Researcher: What is the target, and where does the binder meet it?

Modeller: It is a carbonic anhydrase from Jeotgalibacillus, possibly a single domain of the protein. The site is a pair of strands and the loop joining them, together with the face of a helix and a residue from another loop. All the structures and changes in binding here are predictions, and none is a measurement.

Researcher: The target's sequence is: MRMMDRIDTKKAMVITDFDQELASSFKEITNRDAEELLVFNSYGALISQPYGCLMRNVILALYYEGVQDIYILAENAQQHDQDDLLEKMKEAGITEHTLKTLNYLDAVQHNVLNWLAGPSDVHEAMRKNKELITKHPLIPKTVTVRTFIVDRETGGYEEVY

The starting design, a minibinder of 94 residues, is: GQVIKFEKDDDGRIKAVELGRVVAEFDPDDAIPVTLIPNKPQKGDVSVRRKGSDKAKKAAITMTYDKAKDTVTVFQKFDKGFQRPLTVPKANVQ

Predicted structure:
């Protein structure tokens, strides 16, 4: 019987960037204390694909931790710069040949840089995240997903629908 | 819990509101609210900045004391649809 009571605790999941300032918005947006949140970090708060490691953990948490509510919080600033990323990879010795070879892979959707950086528009990224969850065949339709863009300088936020 | 702190001038007017890591400062040339009146929204224009930052953003602020719920709401509205509604128990207002 205590298992039913644990399900009623209303634990929630937060998928968010690594920026520590975003954590200061969790209570305001989710109306939950830290003990009620399961936090997953991903660059740009991006899920990227429906059958990757992050999605696997999201699905397991829904079933094993009794999560019904998913909040995705992205920063309203700085997108990953593909040119800067490419320069860093070349400085580390990654060749143009390697990048061209990887672009043959379905796993990176035939564009490794786009796959790494994600959408340049954070609103588009949040809508894609929501779609990946809401259309996932292993995720119950009763699970709610809310996505937000947060301004780290003011704590102001905007919900994306 | 979360705390709202009002910073008052020598005449008891609210010149700034501390909202966690940010401060919302009223323009000294504007009409500055004196106090919260139960169930009557107090409005103003503020400059919002993170503590320790020299950068600020403009916001419209509405402050409401809901007497029935004994809560205070500070609602900030920024450009481009950004907003920050914060509601705390009256006991958490300083």
């Amino acid at each position: 019987m205590r298992m039913m009571d644990r399900i009623d605790t209303k634990k929630a999941m937060v998928i968010t960037d690594f920026d520590q300032e975003l954590a200061s918005s969790f209570k305001e947006i989710t109306n939950r204390d830290a003990e009620e949140l399961l936090v997953f970090n991903s660059y740009g708060a991006l899920i990227s694909q429906p059958y990757g490691c992050l999605m696997r953990n999201v699905i397991l948490a829904l079933y094993y931790e009794g999560v019904q509510d998913i909040y995705i919080l992205a920063e309203n600033a700085q997108q990953h710069d593909q040119d800067d990323l490419l320069e860093k990879m070349k400085e580390a010795g990654i060749t143009e040949h390697t990048l061209k070879t990887l672009n043959y892979l379905d796993a990176v959707q035939h564009n490794v840089l786009n796959w790494l950086a994600g959408p340049s528009d954070v609103h588009e990224a949040m809508r894609k995240n929501k779609e990946l969850i809401t259309k996932h065949p292993l995720i119950p339709k009763t699970v709610t997903v809310r996505t937000f863009i947060v301004d780290r300088e003011t704590g102001g936020y905007e919900e994306v629908y | 819990g979360q705390v709202i702190k009002f910073e008052k001038d020598d005449d008891g007017r609210i010149k700034a509101v501390e909202l966690g890591r940010v401060v919302a400062e009223f323009d000294p040339d504007d009409a500055i609210p004196v106090t919260l009146i139960p169930n009557k929204p107090q409005k103003g224009d503020v400059s919002v900045r993170r503590k320790g930052s020299d950068k600020a953003k403009k916001a419209a602020i509405t402050m409401t004391y809901d007497k029935a719920k004994d809560t205070v709401t500070v609602f900030q509205k920024f450009d481009k649809g950004f907003q920050r509604p914060l509601t705390v128990p009256k006991a958490n207002v300083q």

What does the binder have to work with?

Modeller: The target's strands supply Ile149 to Asp151 and Gly155 to Glu158, with Arg152, Glu153 and Thr154 in the loop between. The helix offers Glu21, Ser24, Ser25, Lys27 and Glu28, and the other loop Asn76. It is a largely acidic surface, interrupted by uncharged patches.

Researcher: The first mutant has asparagine in place of Phe82. That binder residue sits on strand 7, against the target's Asn76, Ile149, Asp151, Tyr157 and Glu158. What happens?

Modeller: Predicted affinity falls sharply, and the mutant has no reliable placement on the target. The phenyl ring probably anchors the strand by covering a broad patch that includes the nonpolar surfaces of Ile149 and Tyr157. A small, polar amide would leave much of that uncovered.

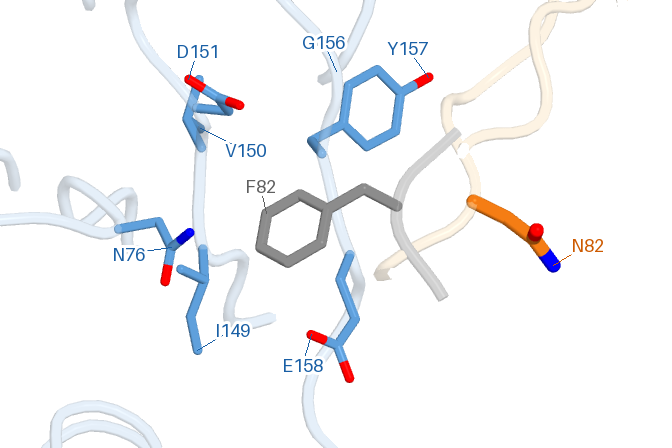
Asparagine in place of Phe82, overlaid on the earlier pose near the target's Asn76, Ile149, Asp151 and Tyr157, with the old side chain gray, the new one orange and target residues blue. The close-ups each come from a single predicted structure, whose polar contacts are dashed; the text counts only contacts that most of the models share.

Researcher: On binder strand 6, Phe78 rests against the target's Thr154 and Gly156. What about isoleucine there?

Modeller: The result is a large fall in predicted affinity, with the binding position left uncertain. Glycine has no side chain, so a flat ring can lie close to its backbone. Isoleucine is also hydrophobic, but its branched shape presumably makes a poor substitute.

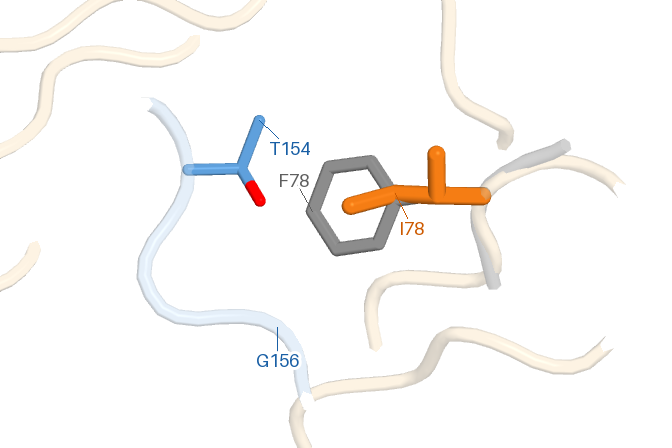
Isoleucine in place of Phe78, with the target's Thr154 and Gly156.

Researcher: The binder's Gln83, on strand 7, shares a backbone-to-backbone hydrogen bond with the target's Tyr157. How does tryptophan in place of Gln83 do?

Modeller: Predicted affinity falls a long way, and no trustworthy complex emerges. The contacts don't explain this, since tryptophan has the same backbone groups. Its bulk may disturb the alignment of the strands.

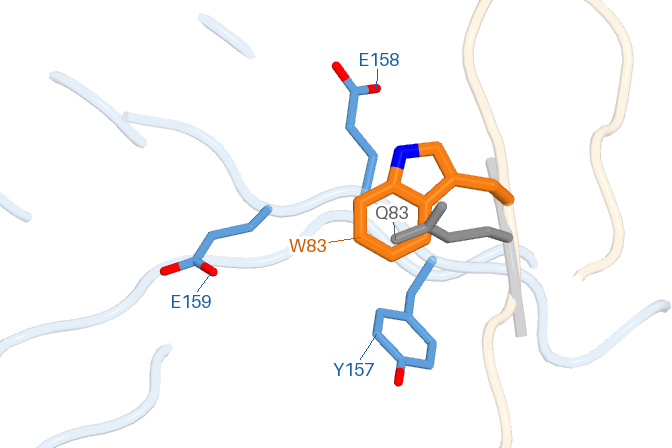
Tryptophan in place of Gln83, near the target's Tyr157, Glu158 and Glu159.

Researcher: Back at the ring over the target's Thr154 and Gly156, what does valine in place of Phe78 give?

Modeller: Another steep fall in predicted affinity, again without a dependable binding position. Valine is branched like isoleucine and smaller still. Together they suggest that this spot needs reach and a flat face as well as hydrophobicity.

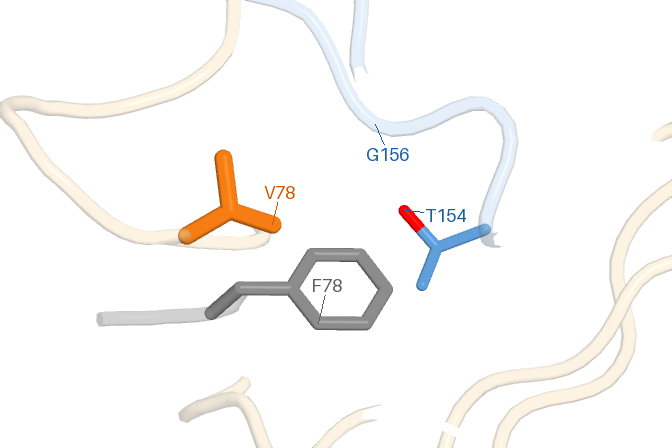
Valine in place of Phe78, beside the target's Thr154 and Gly156.

Researcher: And phenylalanine in place of Gln83, whose backbone pairs with the target's Tyr157?

Modeller: Predicted affinity falls heavily, and the way the mutant docks is unresolved. Both aromatics fare badly here, so a bulky ring may be hard to accommodate beside the paired backbones, though the cause remains uncertain.

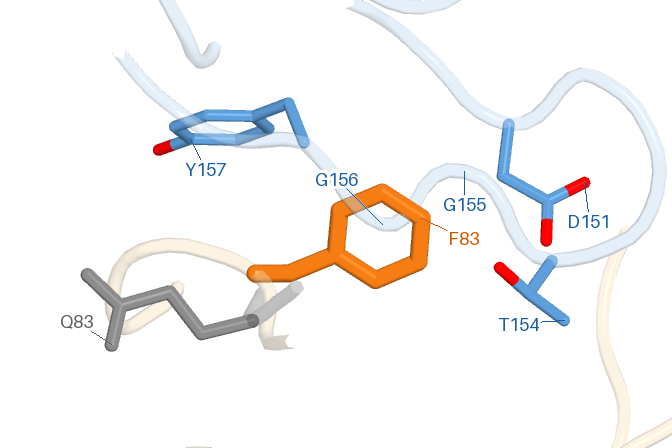
Phenylalanine in place of Gln83, superimposed on the earlier pose near the target's Asp151, Gly156 and Tyr157.

Researcher: Next along binder strand 7, Arg84 lies against the target's Glu28 and Gly155 and forms a salt bridge with that glutamate. Suppose it becomes threonine.

Modeller: Then predicted affinity falls greatly, and the complex cannot be modelled with confidence. Threonine is short and neutral, so it probably gives up both the charge pairing with the helix and the long side chain that lies along Gly155.

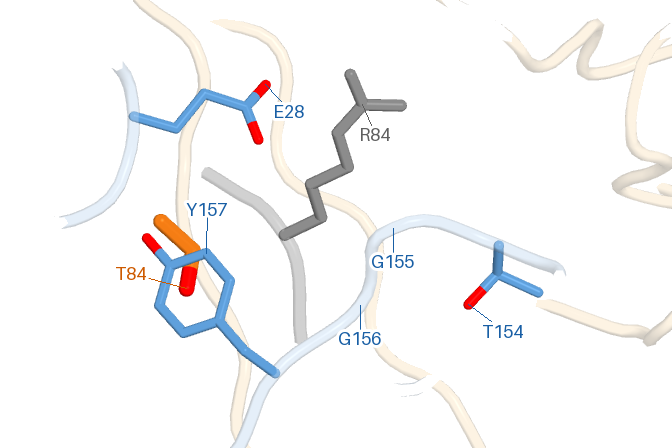
Threonine in place of Arg84, overlaid on the earlier pose with the target's Glu28, Gly155 and Tyr157.

Researcher: In a loop at the binder's N terminus, Gln2 only grazes the target's Lys27 and Glu28. What does glutamate in place of Gln2 do?

Modeller: Predicted affinity is essentially unchanged, and the mutation is not kept. The new carboxylate sits near the like charge of the target's Glu28, and the binder's Arg84 loses its close packing against that residue. An exposed chain end can probably tolerate some repulsion.

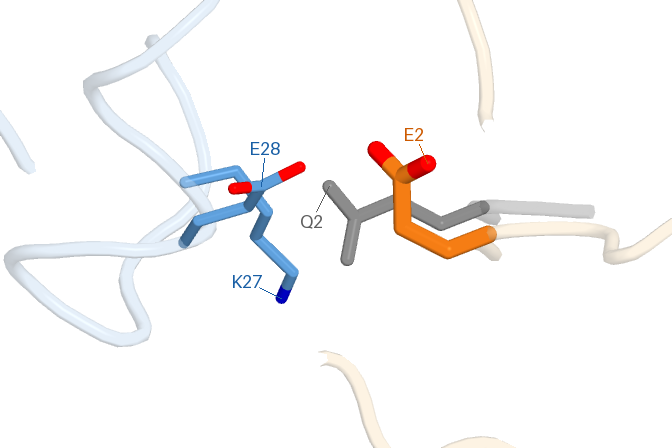
Glutamate in place of Gln2, next to the target's Lys27 and Glu28.

Researcher: The binder's Arg50, on strand 4, leans on the target's Glu153 and makes a salt bridge with it, but also lies near the positively charged Arg152. How does tyrosine in place of Arg50 fare?

Modeller: There is a large fall in predicted affinity, and no clear docked arrangement. Tyrosine removes the repulsion from Arg152 but also the attraction to Glu153, and the attraction seems to matter more.

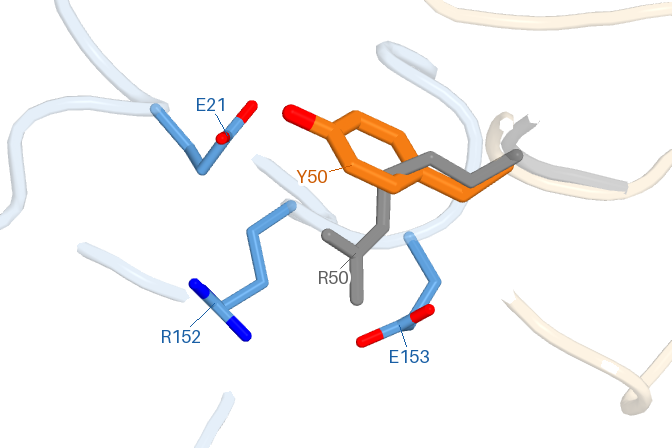
Tyrosine in place of Arg50, laid over the earlier pose near the target's Glu21, Arg152 and Glu153.

Researcher: Ser53, in a binder loop, makes only light contact with the target's Glu153. What about aspartate in place of Ser53?

Modeller: Predicted affinity falls, though less drastically than with the Arg50 mutant, and the placement is doubtful. Aspartate would put one carboxylate beside another, so repulsion is the likely cause. Even a light contact can be sensitive to charge.

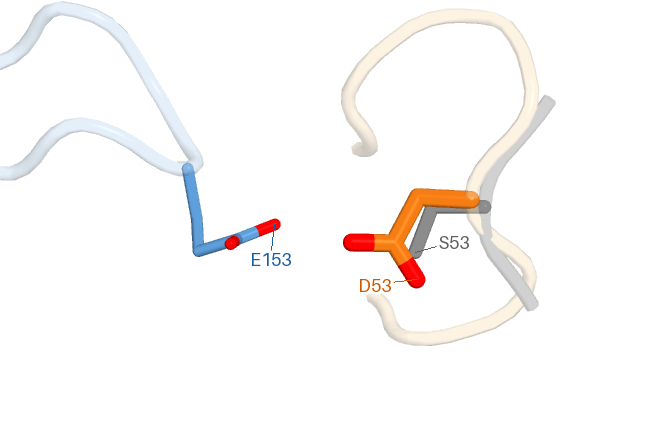
Aspartate in place of Ser53, superimposed on the earlier pose beside the target's Glu153.

Researcher: What of histidine in place of Arg84, which touches the target's Gly155 and pairs with Glu28?

Modeller: Predicted affinity falls steeply, with no convincing bound structure. Histidine is shorter than arginine and mostly uncharged at neutral pH. As with threonine, the position appears to miss a positive charge on a long tether.

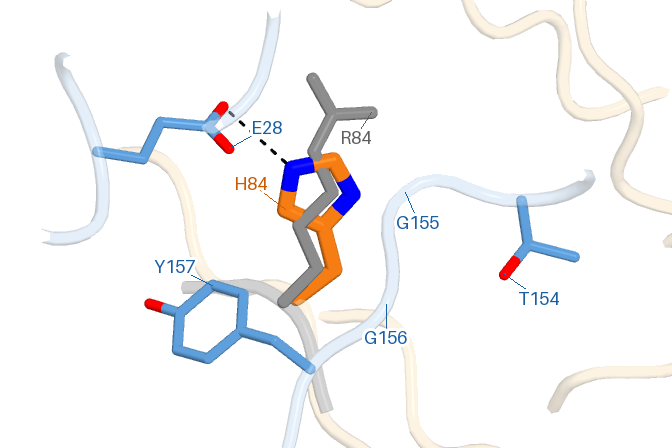
Histidine in place of Arg84, with the target's Glu28, Gly155 and Tyr157.

Researcher: Take glutamate in place of Arg50, the binder residue bridging to the target's Glu153 near Arg152. What is the outcome?

Modeller: A severe fall in predicted affinity, and the binder's position is again unsettled. Glutamate could in principle pair with Arg152, but it would also face the target's Glu153 and nearby Glu21. The acidic neighbours seem to set the preference.

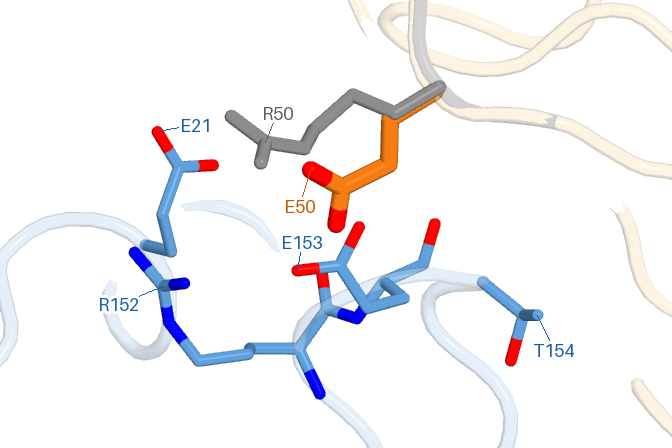
Glutamate in place of Arg50, overlaid on the earlier pose among the target's Glu21, Arg152 and Glu153.

Researcher: Pro85, on binder strand 7, sits against the target's Tyr157. What happens with glutamate in place of Pro85?

Modeller: Predicted affinity rises, and this mutant becomes the best design so far. Glu85 only brushes the target's Glu28 and Tyr157, so its contacts don't account for the gain. Proline restricts the backbone and has no amide hydrogen to donate, and removing it may let the strand settle better.

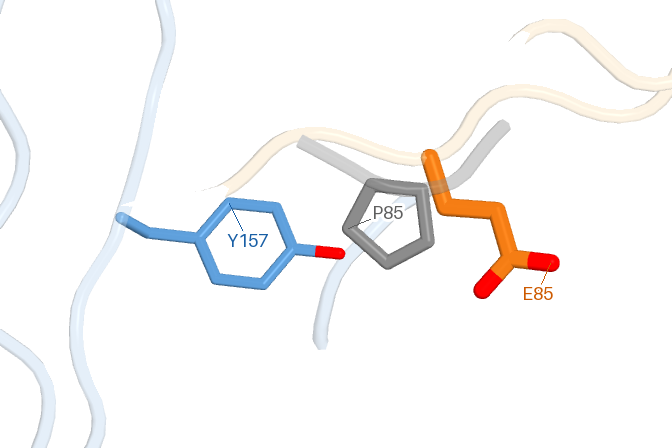
Glutamate in place of Pro85, beside the target's Tyr157.

Researcher: With Glu85 carried forward, the binder's Arg50 has a backbone-to-backbone hydrogen bond with the target's Glu153, besides its packing, its salt bridge and its closeness to Arg152. How does tyrosine in place of Arg50 do in this setting?

Modeller: Predicted affinity falls far below that of the best design so far. Tyr50 hydrogen-bonds to the target's Ser24 and lies against Arg152, Glu153 and Thr154, but the salt bridge and backbone bond are gone. The binder's Arg84 also loses touch with the target's Gly155, and its Leu86 with Glu28. The new contacts apparently cannot repay those losses.

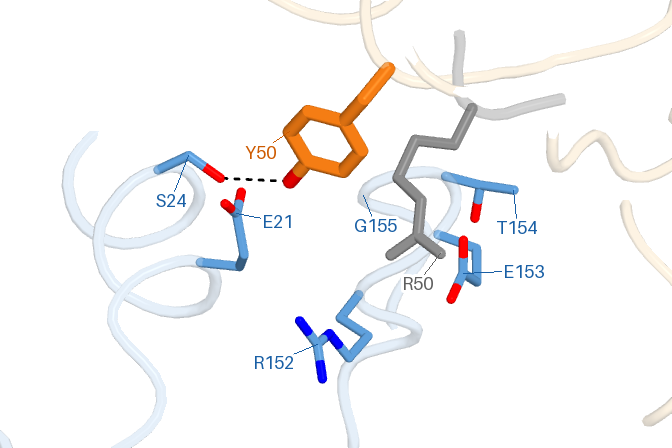
Tyrosine in place of Arg50, among the target's Ser24, Arg152, Glu153 and Thr154.

Researcher: And tryptophan in place of Phe78, over the target's Thr154 and Gly156?

Modeller: Predicted affinity falls, so phenylalanine stays. Tryptophan touches the same residues, leaving no obvious explanation in the contacts. The fall is milder than those with isoleucine and valine in the starting design, which suggests that a flat ring suits the spot but the larger one fits less well.

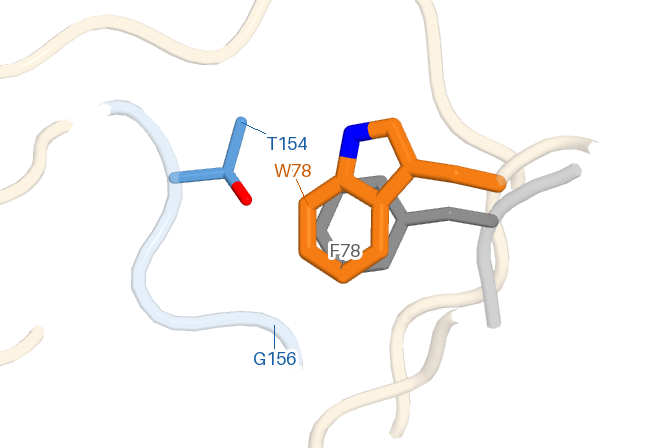
Tryptophan in place of Phe78, with the target's Thr154 and Gly156.

Researcher: Val22, on binder strand 3, also contacts the target's Thr154. What does threonine in place of Val22 do?

Modeller: Predicted affinity rises, making this the best design so far, with Thr22 and Glu85. Threonine, close to valine in shape, keeps the Thr154 contact. Elsewhere, the binder's Arg84 trades packing against the target's Glu28 for packing against Tyr157, and the backbone of Glu85 gains a hydrogen bond to Tyr157. The benefit may therefore come indirectly, through a small change in how strand 7 sits.

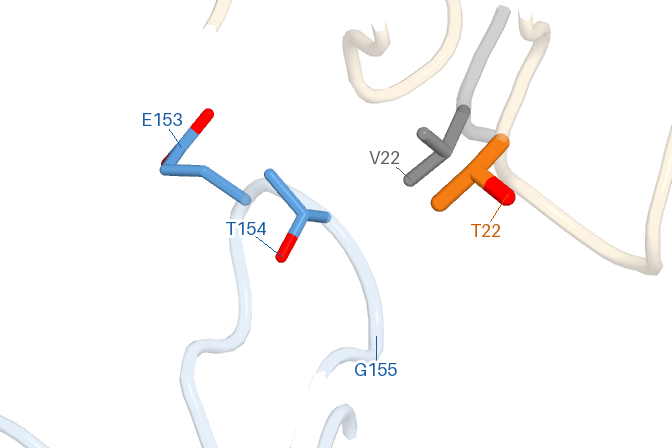
Threonine in place of Val22, near the target's Glu153, Thr154 and Gly155.

Researcher: The binder's Arg21, in a loop, forms a salt bridge with the target's Glu21. What about phenylalanine in place of Arg21?

Modeller: Against the best design so far, predicted affinity rises, and the mutation is kept. The ring settles against the target's Ser24, Thr154 and Gly155, between helix and loop. The binder's Arg50 gains hydrogen bonds to the backbones of the target's Glu21 and Arg152 and no longer crowds the latter's charge, while its Lys57 now presses against the target's Asp151. Covering that uncharged patch, with these adjustments, is probably worth more than the lost salt bridge.

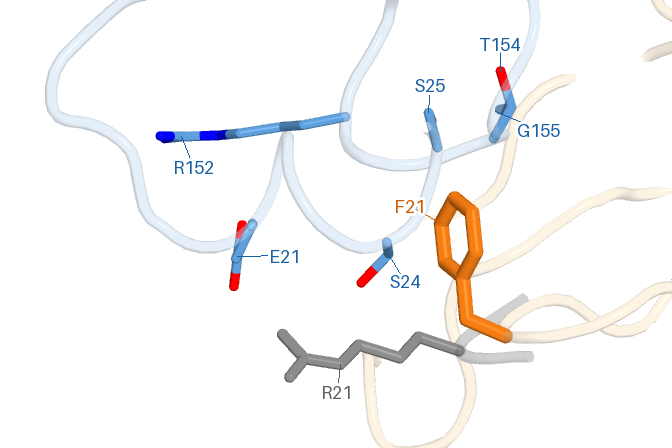
Phenylalanine in place of Arg21, with the target's Glu21, Ser24, Thr154 and Gly155.

Researcher: Which design is best overall?

Modeller: The one combining Phe21, Thr22 and Glu85. Its predicted affinity is far above that of the starting design, and its interface is modelled with confidence.

Its sequence is: GQVIKFEKDDDGRIKAVELGFTVAEFDPDDAIPVTLIPNKPQKGDVSVRRKGSDKAKKAAITMTYDKAKDTVTVFQKFDKGFQRELTVPKANVQ

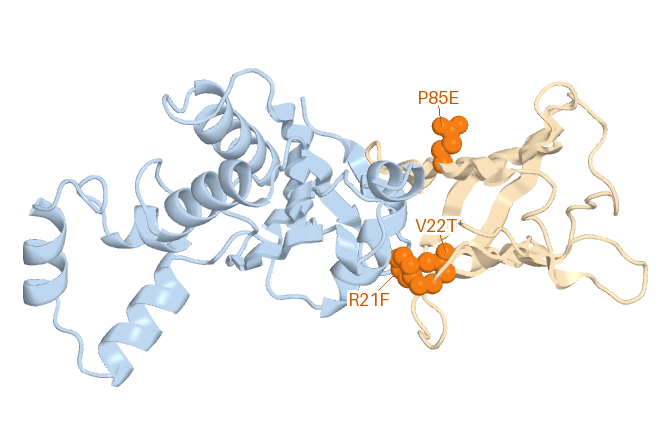
The whole final complex, with the target pale blue, the binder pale orange and the side chains that differ from the start as orange spheres.

Researcher: So what does this target want from a binder?

Modeller: The predictions favor phenylalanine on its uncharged patches: binder position 82 against the target's Ile149 and Tyr157, 78 over Thr154 and Gly156, and 21 between Ser24 and Gly155. They also favor long, positive side chains toward its acids, with Arg84 facing Glu28 and Arg50 beside Glu153 and Glu21. The binder's Lys57 pairs with the target's Asp151 too, though no mutant tests it. Glutamine at 83 maintains the backbone pairing with the target's Tyr157, glutamate is preferred to proline at 85, and threonine to valine at 22.

They disfavor a small polar residue at 82, branched or oversized ones at 78, aromatics at 83, shorter neutral residues at 84, tyrosine at 50, and acids at 50 or 53, near the target's Glu153.